The target was a bacterial malic enzyme N-terminal domain-containing protein.

Target sequence: MSINKSEVFEYHSHKRPGKIEVVASKPLETQRHLSLAYSPGVAEVVTAIAEDNATAYSYTAKANLVAVISNGTAILGLGNLGALASKAVMEGKGVLFKQFADIDVFDIEVDTEDTEKLIEVVQAISPTFGGINLEDINHQNVSRLNSA

Starting minibinder sequence: MDFEKNVHIFEKDGKKYIEILGFQAIFGKDSVTANEENVDKIEDPDFRMLAEEILDLANVIKEFFQ

Computed backbone of the complex, before any changes:
Amino acid sequence: MSINKSEVFEYHSHKRPGKIEVVASKPLETQRHLSLAYSPGVAEVVTAIAEDNATAYSYTAKANLVAVISNGTAILGLGNLGALASKAVMEGKGVLFKQFADIDVFDIEVDTEDTEKLIEVVQAISPTFGGINLEDINHQNVSRLNSA
Amino acid sequence: MDFEKNVHIFEKDGKKYIEILGFQAIFGKDSVTANEENVDKIEDPDFRMLAEEILDLANVIKEFFQ
Repeated sequence: MSINKSEVFEYHSHKRPGKIEVVASKPLETQRHLSLAYSPGVAEVVTAIAEDNATAYSYTAKANLVAVISNGTAILGLGNLGALASKAVMEGKGVLFKQFADIDVFDIEVDTEDTEKLIEVVQAISPTFGGINLEDINHQNVSRLNSA
Repeated sequence: MDFEKNVHIFEKDGKKYIEILGFQAIFGKDSVTANEENVDKIEDPDFRMLAEEILDLANVIKEFFQ
């Protein structure tokens, strides 16, 4: 059964492009808020995390943030169409995490088919996230990524 | 293909349900359950693929809760 293309494009574009947005989780309406969220208050949080990395789970969004990572080489139903094209699907997976588990997601589209480079990128950005989920990547490369 | 007749999404007792032609996944506050064995019983390939995606989601969420 076919889906109406114009309805699909309207759904993804109307009011605001895409299916995800970033919203600040704390108020930033006053000078007091700014002094807590940024200078000088944030230095206390930075120092705490440097002294005990586990506190990042108490004081940052890392506690509830998952990276959904793809290079677009095995896009569901479409195959290898590249990293940028995969963004629409990865946003969809992120919405499912949010809808069903209230888990925040950044979808990360990595523009490489080089498995070693992909491993390096995933490793380098991993501090940002509380979890990593590899999606729509060629099956032969997935086991190497999960072991790294 | 009747998406509205064959896919049901609802909330009950604080849990979120998705049901696809006998397949069911239930997302609670700190728990996820799914009747994985029912995915292969779905004859329509499009609905079976959707059920497989929901099952994968459920499994990833279980790991994240651990």

All structures were modeled, and every effect on binding is a prediction drawn from them rather than a measurement.

The first variant, with I54F and V60F in helix 3 of the binder, ranked higher than the starting design. I54 had only grazed target L96, whereas F54 lay against both L96 and F100. F60 kept the valine's contacts with target F97 and N133 and also reached V66, G131 and I132. Nearby, target F100 gained a contact with binder I9 and lost one with L57. The larger rings probably covered this mostly nonpolar surface more fully, although their contributions were not separated. This variant became the incumbent.

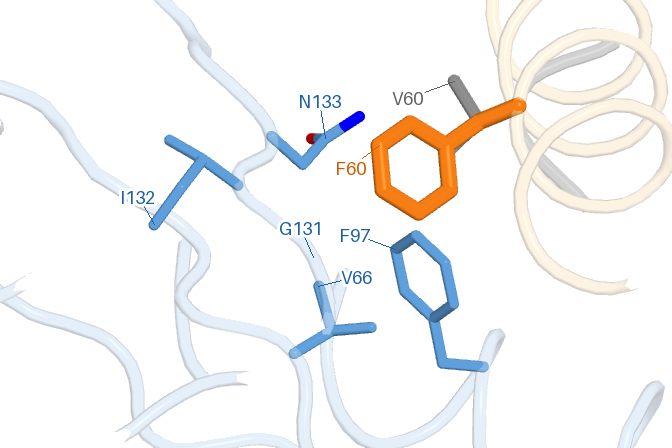
V60F is shown with the old side chain in gray, the new one in orange, and target V66, F97, G131, I132 and N133 in blue. Here and below, any dashes link polar atoms that lie close in one sampled model; the text follows the consensus of the predictions, so the two can differ.

F60W with I61P ranked far lower than the incumbent. No reliable binding pose emerged, so contacts could not be compared. Proline lacks a backbone amide hydrogen and may have disrupted helix 3, while tryptophan may have been too bulky for the site.

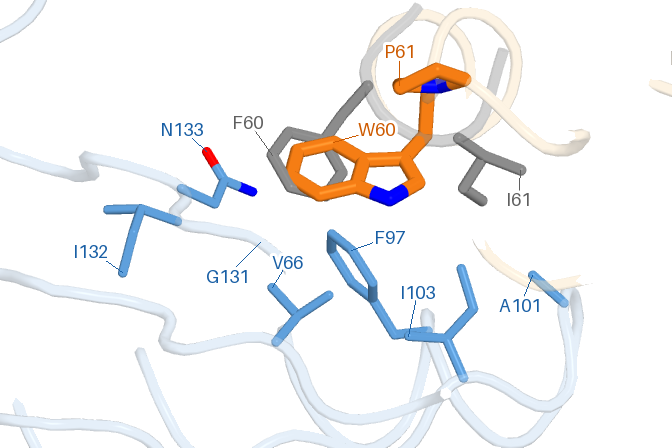
F60W and I61P are shown with target residues including V66, F97, I103 and N133.

The helix 3 mutations L57M and F65Y were together expected to enhance affinity. M57 retained the leucine's contacts with target L96 and F97 and added F100, suggesting that a flexible, unbranched side chain fitted well among these residues. F65 had rested on target I103, but Y65 only brushed it and A101, while binder I61 picked up a contact with I103. Both mutations were carried forward.

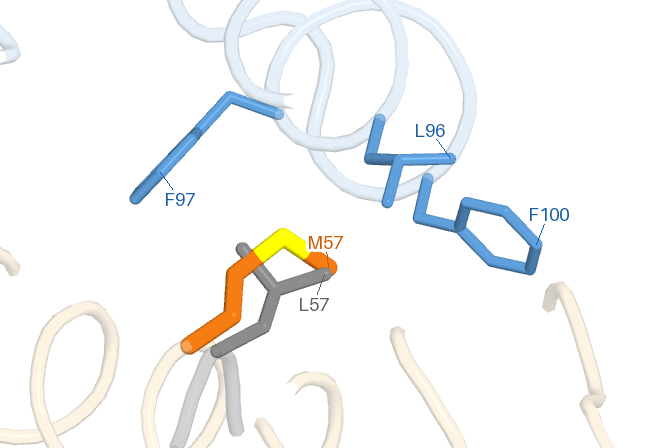
L57M is shown with target L96, F97 and F100.

Combining K16L in strand 2 with F27I in strand 3 gave a much lower-ranking variant, which could not be placed on the target with confidence. In the incumbent, both residues touched target F100, and K16 hydrogen-bonded to the backbone of target Q99. A leucine side chain cannot make that bond, and isoleucine lacks an aromatic face, so either change may have contributed.

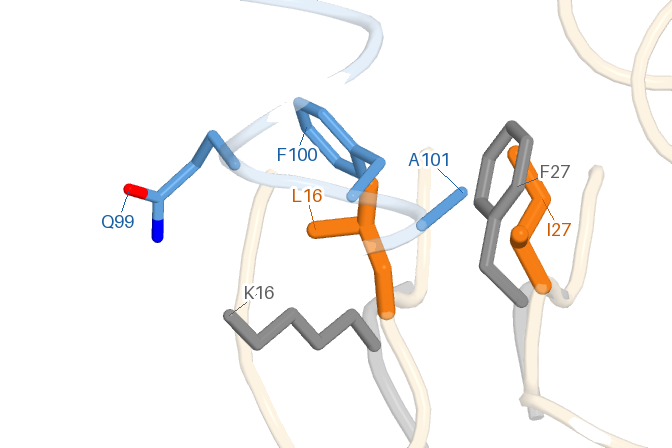
K16L and F27I are overlaid on the earlier design's pose beside target Q99, F100 and A101.

F27W and E53R were expected to reduce affinity sharply. W27 stayed on target F100 and added A101. In helix 3, R53 kept the contact with target L76 and exchanged the salt bridge to K93 for bridges to E135 and D136, whose negative charges had been close to the binder's glutamate. These apparently favorable contacts did not explain the result.

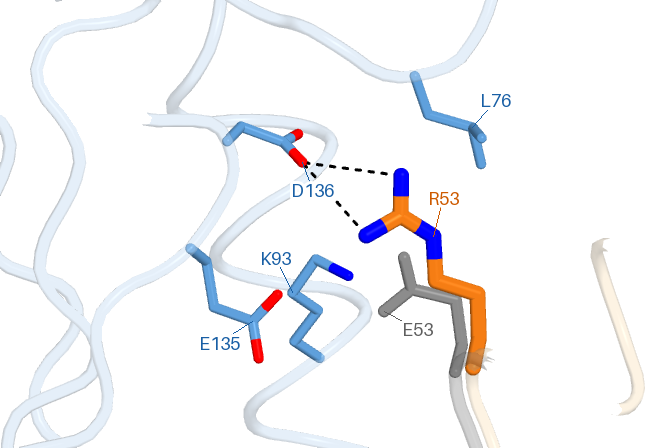
E53R is shown with target L76, K93, E135 and D136.

A variant carrying I18N in strand 2 and M57Q in helix 3 ranked far lower and yielded no dependable pose. I18 had contacted target F100, and M57 had spanned L96, F97 and F100. Burying polar amides against these hydrophobic residues was probably costly.

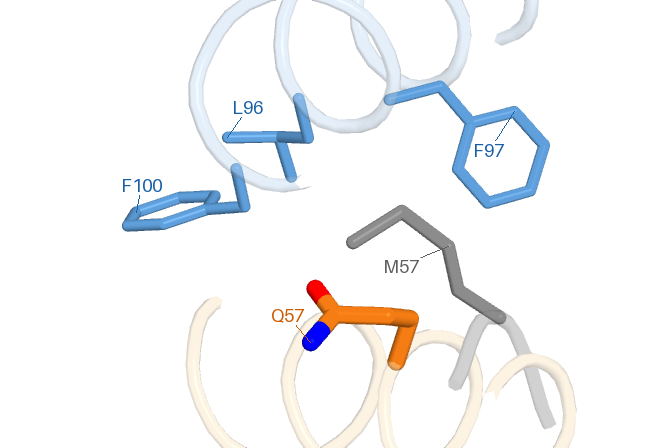
M57Q is shown with target L96, F97 and F100.

I61Y paired with F64L, near the end of helix 3, also ranked far lower. Y61 kept target I103 and gained A101, but lost F97. F64 had covered target N64, V66, I103, G130 and G131, whereas L64 only skimmed V66 and I103. Poorer packing at either position could have accounted for the drop.

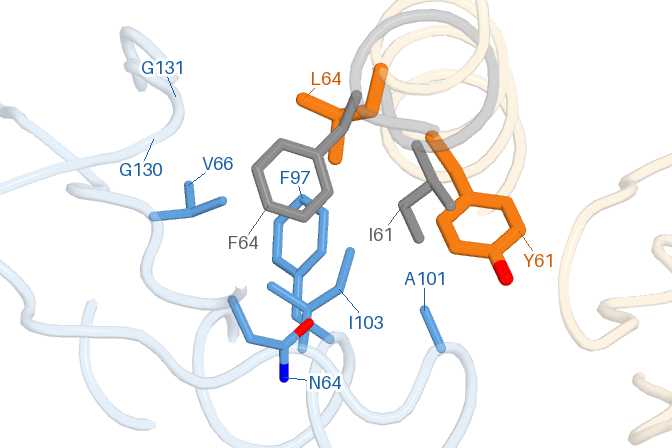
F64L and I61Y are shown with target residues including V66, F97, A101 and I103.

Reduced affinity was expected for F54Y with F64V. Y54 preserved the contacts with target L96 and F100, but binder V64 made only glancing contact with target G130 and G131. The valine seemed too small for the site, and new packing of binder Y65 against target V66 and I103 apparently did not compensate.

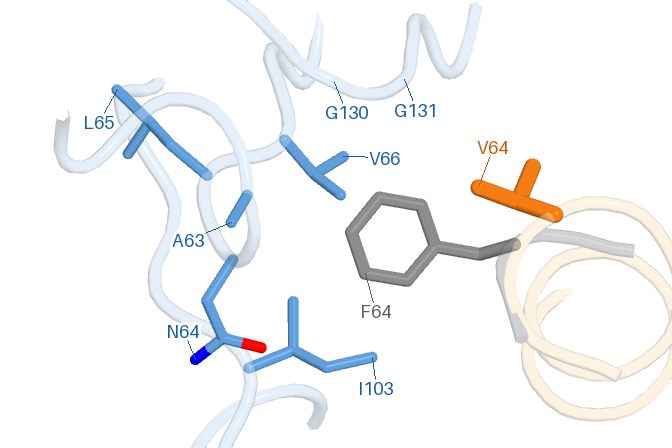
F64V is shown with target residues including V66, I103, G130 and G131.

With F54Q and I61Y, the binder ranked far lower, and its placement was uncertain. Glutamine put a polar group where F54 had met target L96 and F100, while tyrosine added bulk and a hydroxyl where I61 had met F97 and I103. Either could have disturbed the hydrophobic interface.

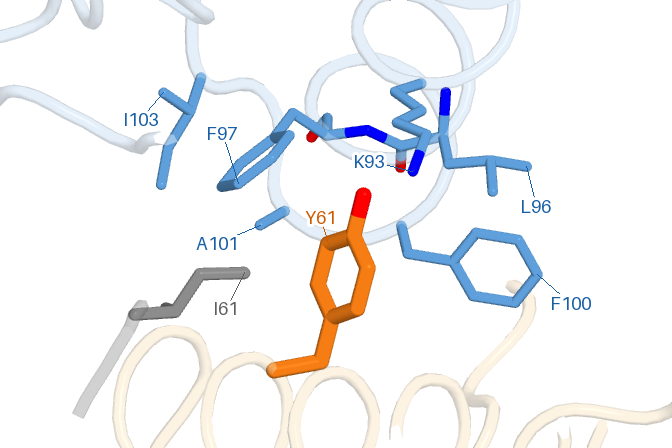
I61Y is overlaid on the earlier design's pose near target residues including F97, A101 and I103.

The K16S and F64R variant ranked lower. S16 still touched target F100 but lacked the hydrogen bond to Q99. R64 replaced the phenylalanine's broad packing with a hydrogen bond to the backbone of target A63, which was presumably too little to offset these losses.

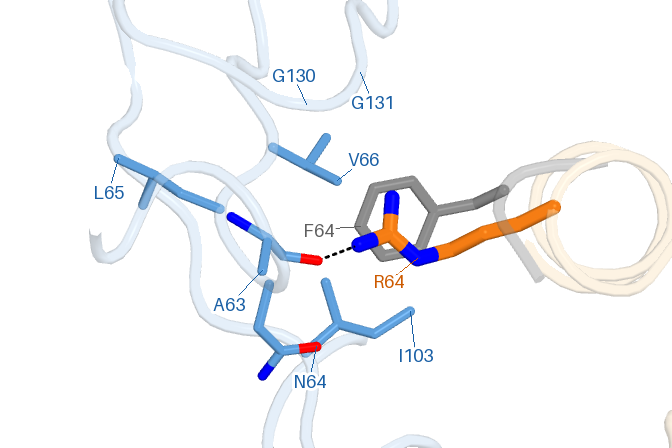
F64R is shown with target residues including A63, N64, V66 and I103.

In strand 2, K16V and Y17M were expected to reduce affinity. V16 remained against target F100 without bonding to Q99, while binder residue 17 was only marginally in contact with F100 before and after. The missing hydrogen bond was a plausible cause, although an effect of M17 on the strand could not be excluded.

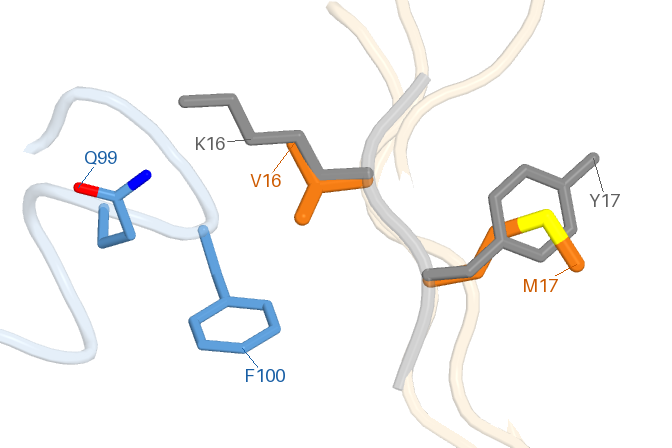
K16V and Y17M are shown with target Q99 and F100.

F54L together with I61V ranked lower than the incumbent. L54 lost target F100 and scarcely reached L96. V61 kept target F97 and I103 and added A101, whose backbone also formed a hydrogen bond with binder Y65. The contacts therefore pointed to loss of the ring at position 54 as the likelier liability.

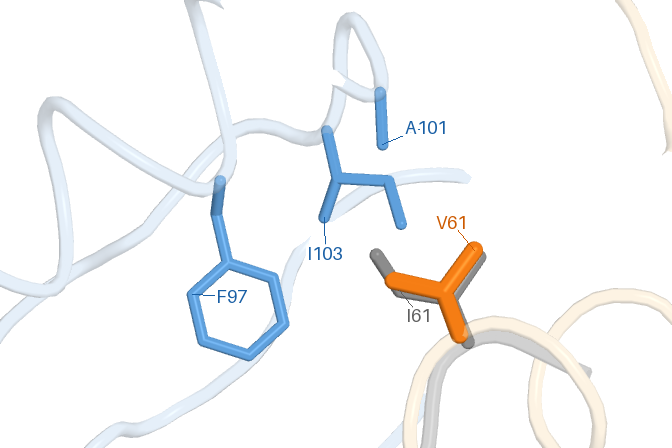
I61V is shown with target F97, A101 and I103.

M1Q together with Y65R ranked higher. Binder residue 1, in a loop, had no persistent target contact in either form. Where Y65 had lightly touched target A101 and I103, R65 hydrogen-bonded to the A101 backbone. Arginine's long reach and donor groups suit an exposed carbonyl, so this bond may explain the gain, though the mutations were not tested separately. Both entered the incumbent.

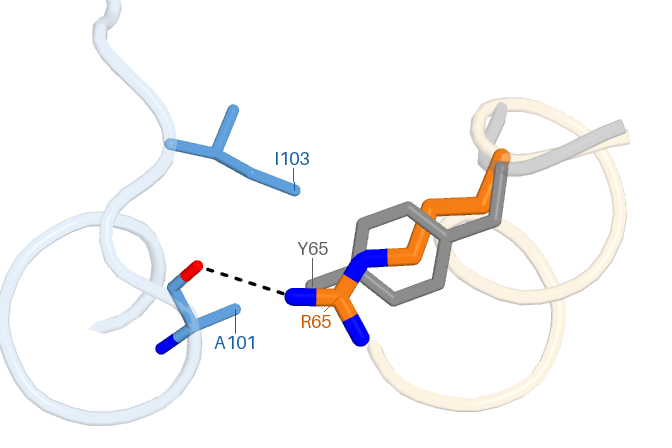
Y65R is shown with target A101 and I103.

Y17F and F64G were expected to reduce affinity. F17, like the tyrosine, only grazed target F100. G64 made no lasting target contact, and binder R65 lost its bond to target A101. Glycine removed the ring's packing and may also have loosened the end of the helix.

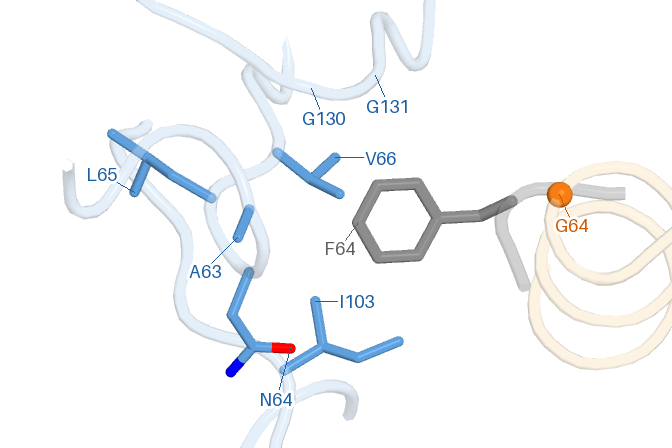
F64G is shown with target residues including N64, V66, I103 and G131.

The combination of F54I and M57I ranked lower. I54 still met target L96, and I57 met L96 and F97, but neither reached F100, suggesting that the β-branched side chains covered this patch less well. Elsewhere, binder D56 came near the like-charged target E135, and binder I61 gained contact with A101.

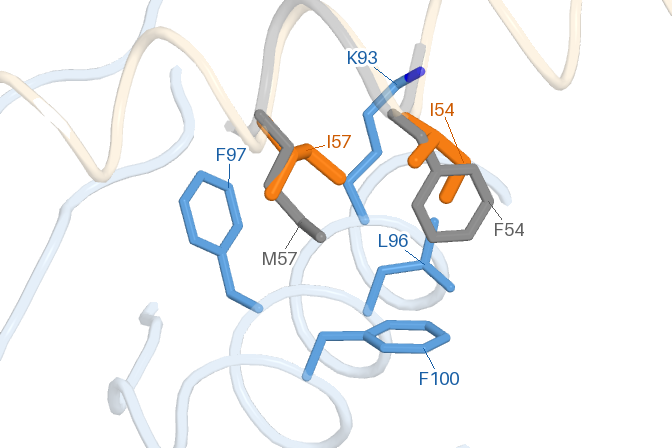
M57I and F54I are shown with target K93, L96, F97 and F100.

I18L with R65Y ranked far lower, and no trustworthy pose was obtained. The mutations reshaped a side chain facing target F100 and removed the arginine bonded to A101. Because earlier incumbents had tolerated Y65, I18L or the combination may have caused most of the decline.

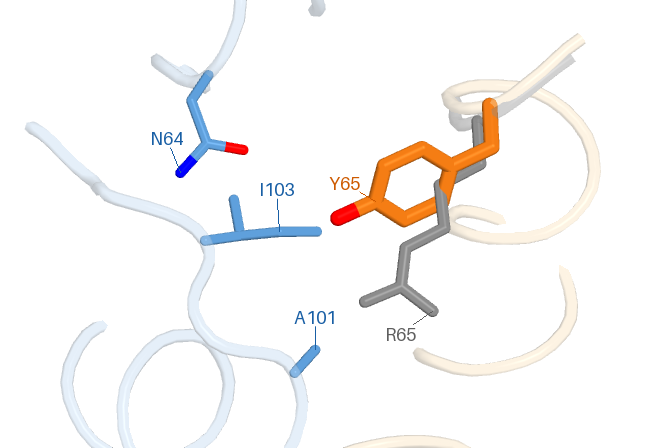
R65Y is shown with target N64, A101 and I103.

The best design overall carried M1Q, I54F, L57M, V60F and F65R relative to the start. It ranked far higher than the starting design, and its interface was predicted with confidence.

Final sequence: QDFEKNVHIFEKDGKKYIEILGFQAIFGKDSVTANEENVDKIEDPDFRMLAEEFLDMANFIKEFRQ

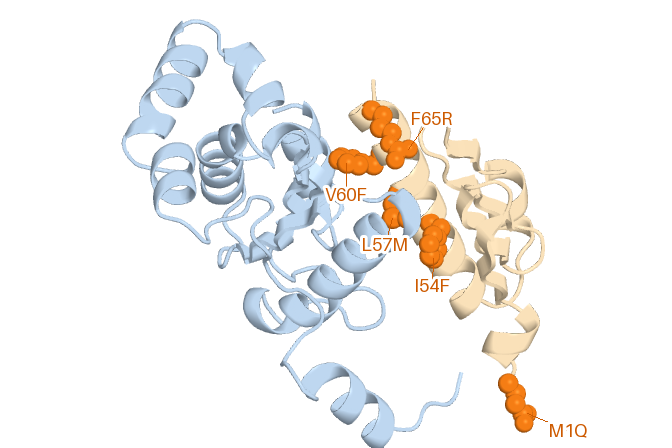
The whole final complex is shown with the target in pale blue, the binder in pale orange, and side chains that differ from the start as orange spheres.

Overall, the predictions favored a broad hydrophobic face on binder helix 3. This comprised an aromatic F54 against target L96 and F100, a flexible M57 across L96, F97 and F100, and an aliphatic I61 against F97 and I103. Phenylalanines at binder positions 60 and 64 extended the face over target V66 and G131. From the binder's strands, I9, I18 and F27 surrounded target F100.

At the edges, the predictions favored long hydrogen-bond donors, with K16 and R65 reaching the target backbone at Q99 and A101, respectively. Binder M49 and E53 rested on target L76, and E53 paired with K93. Since mutations came in pairs, individual preferences remained inferences. On that basis, the changes to avoid were smaller or polar replacements at positions 54 and 64, polar amides facing target F100, shorter side chains at 16, proline or tyrosine at 61, and the tested replacements of I18, F27, E53, M57 and F60.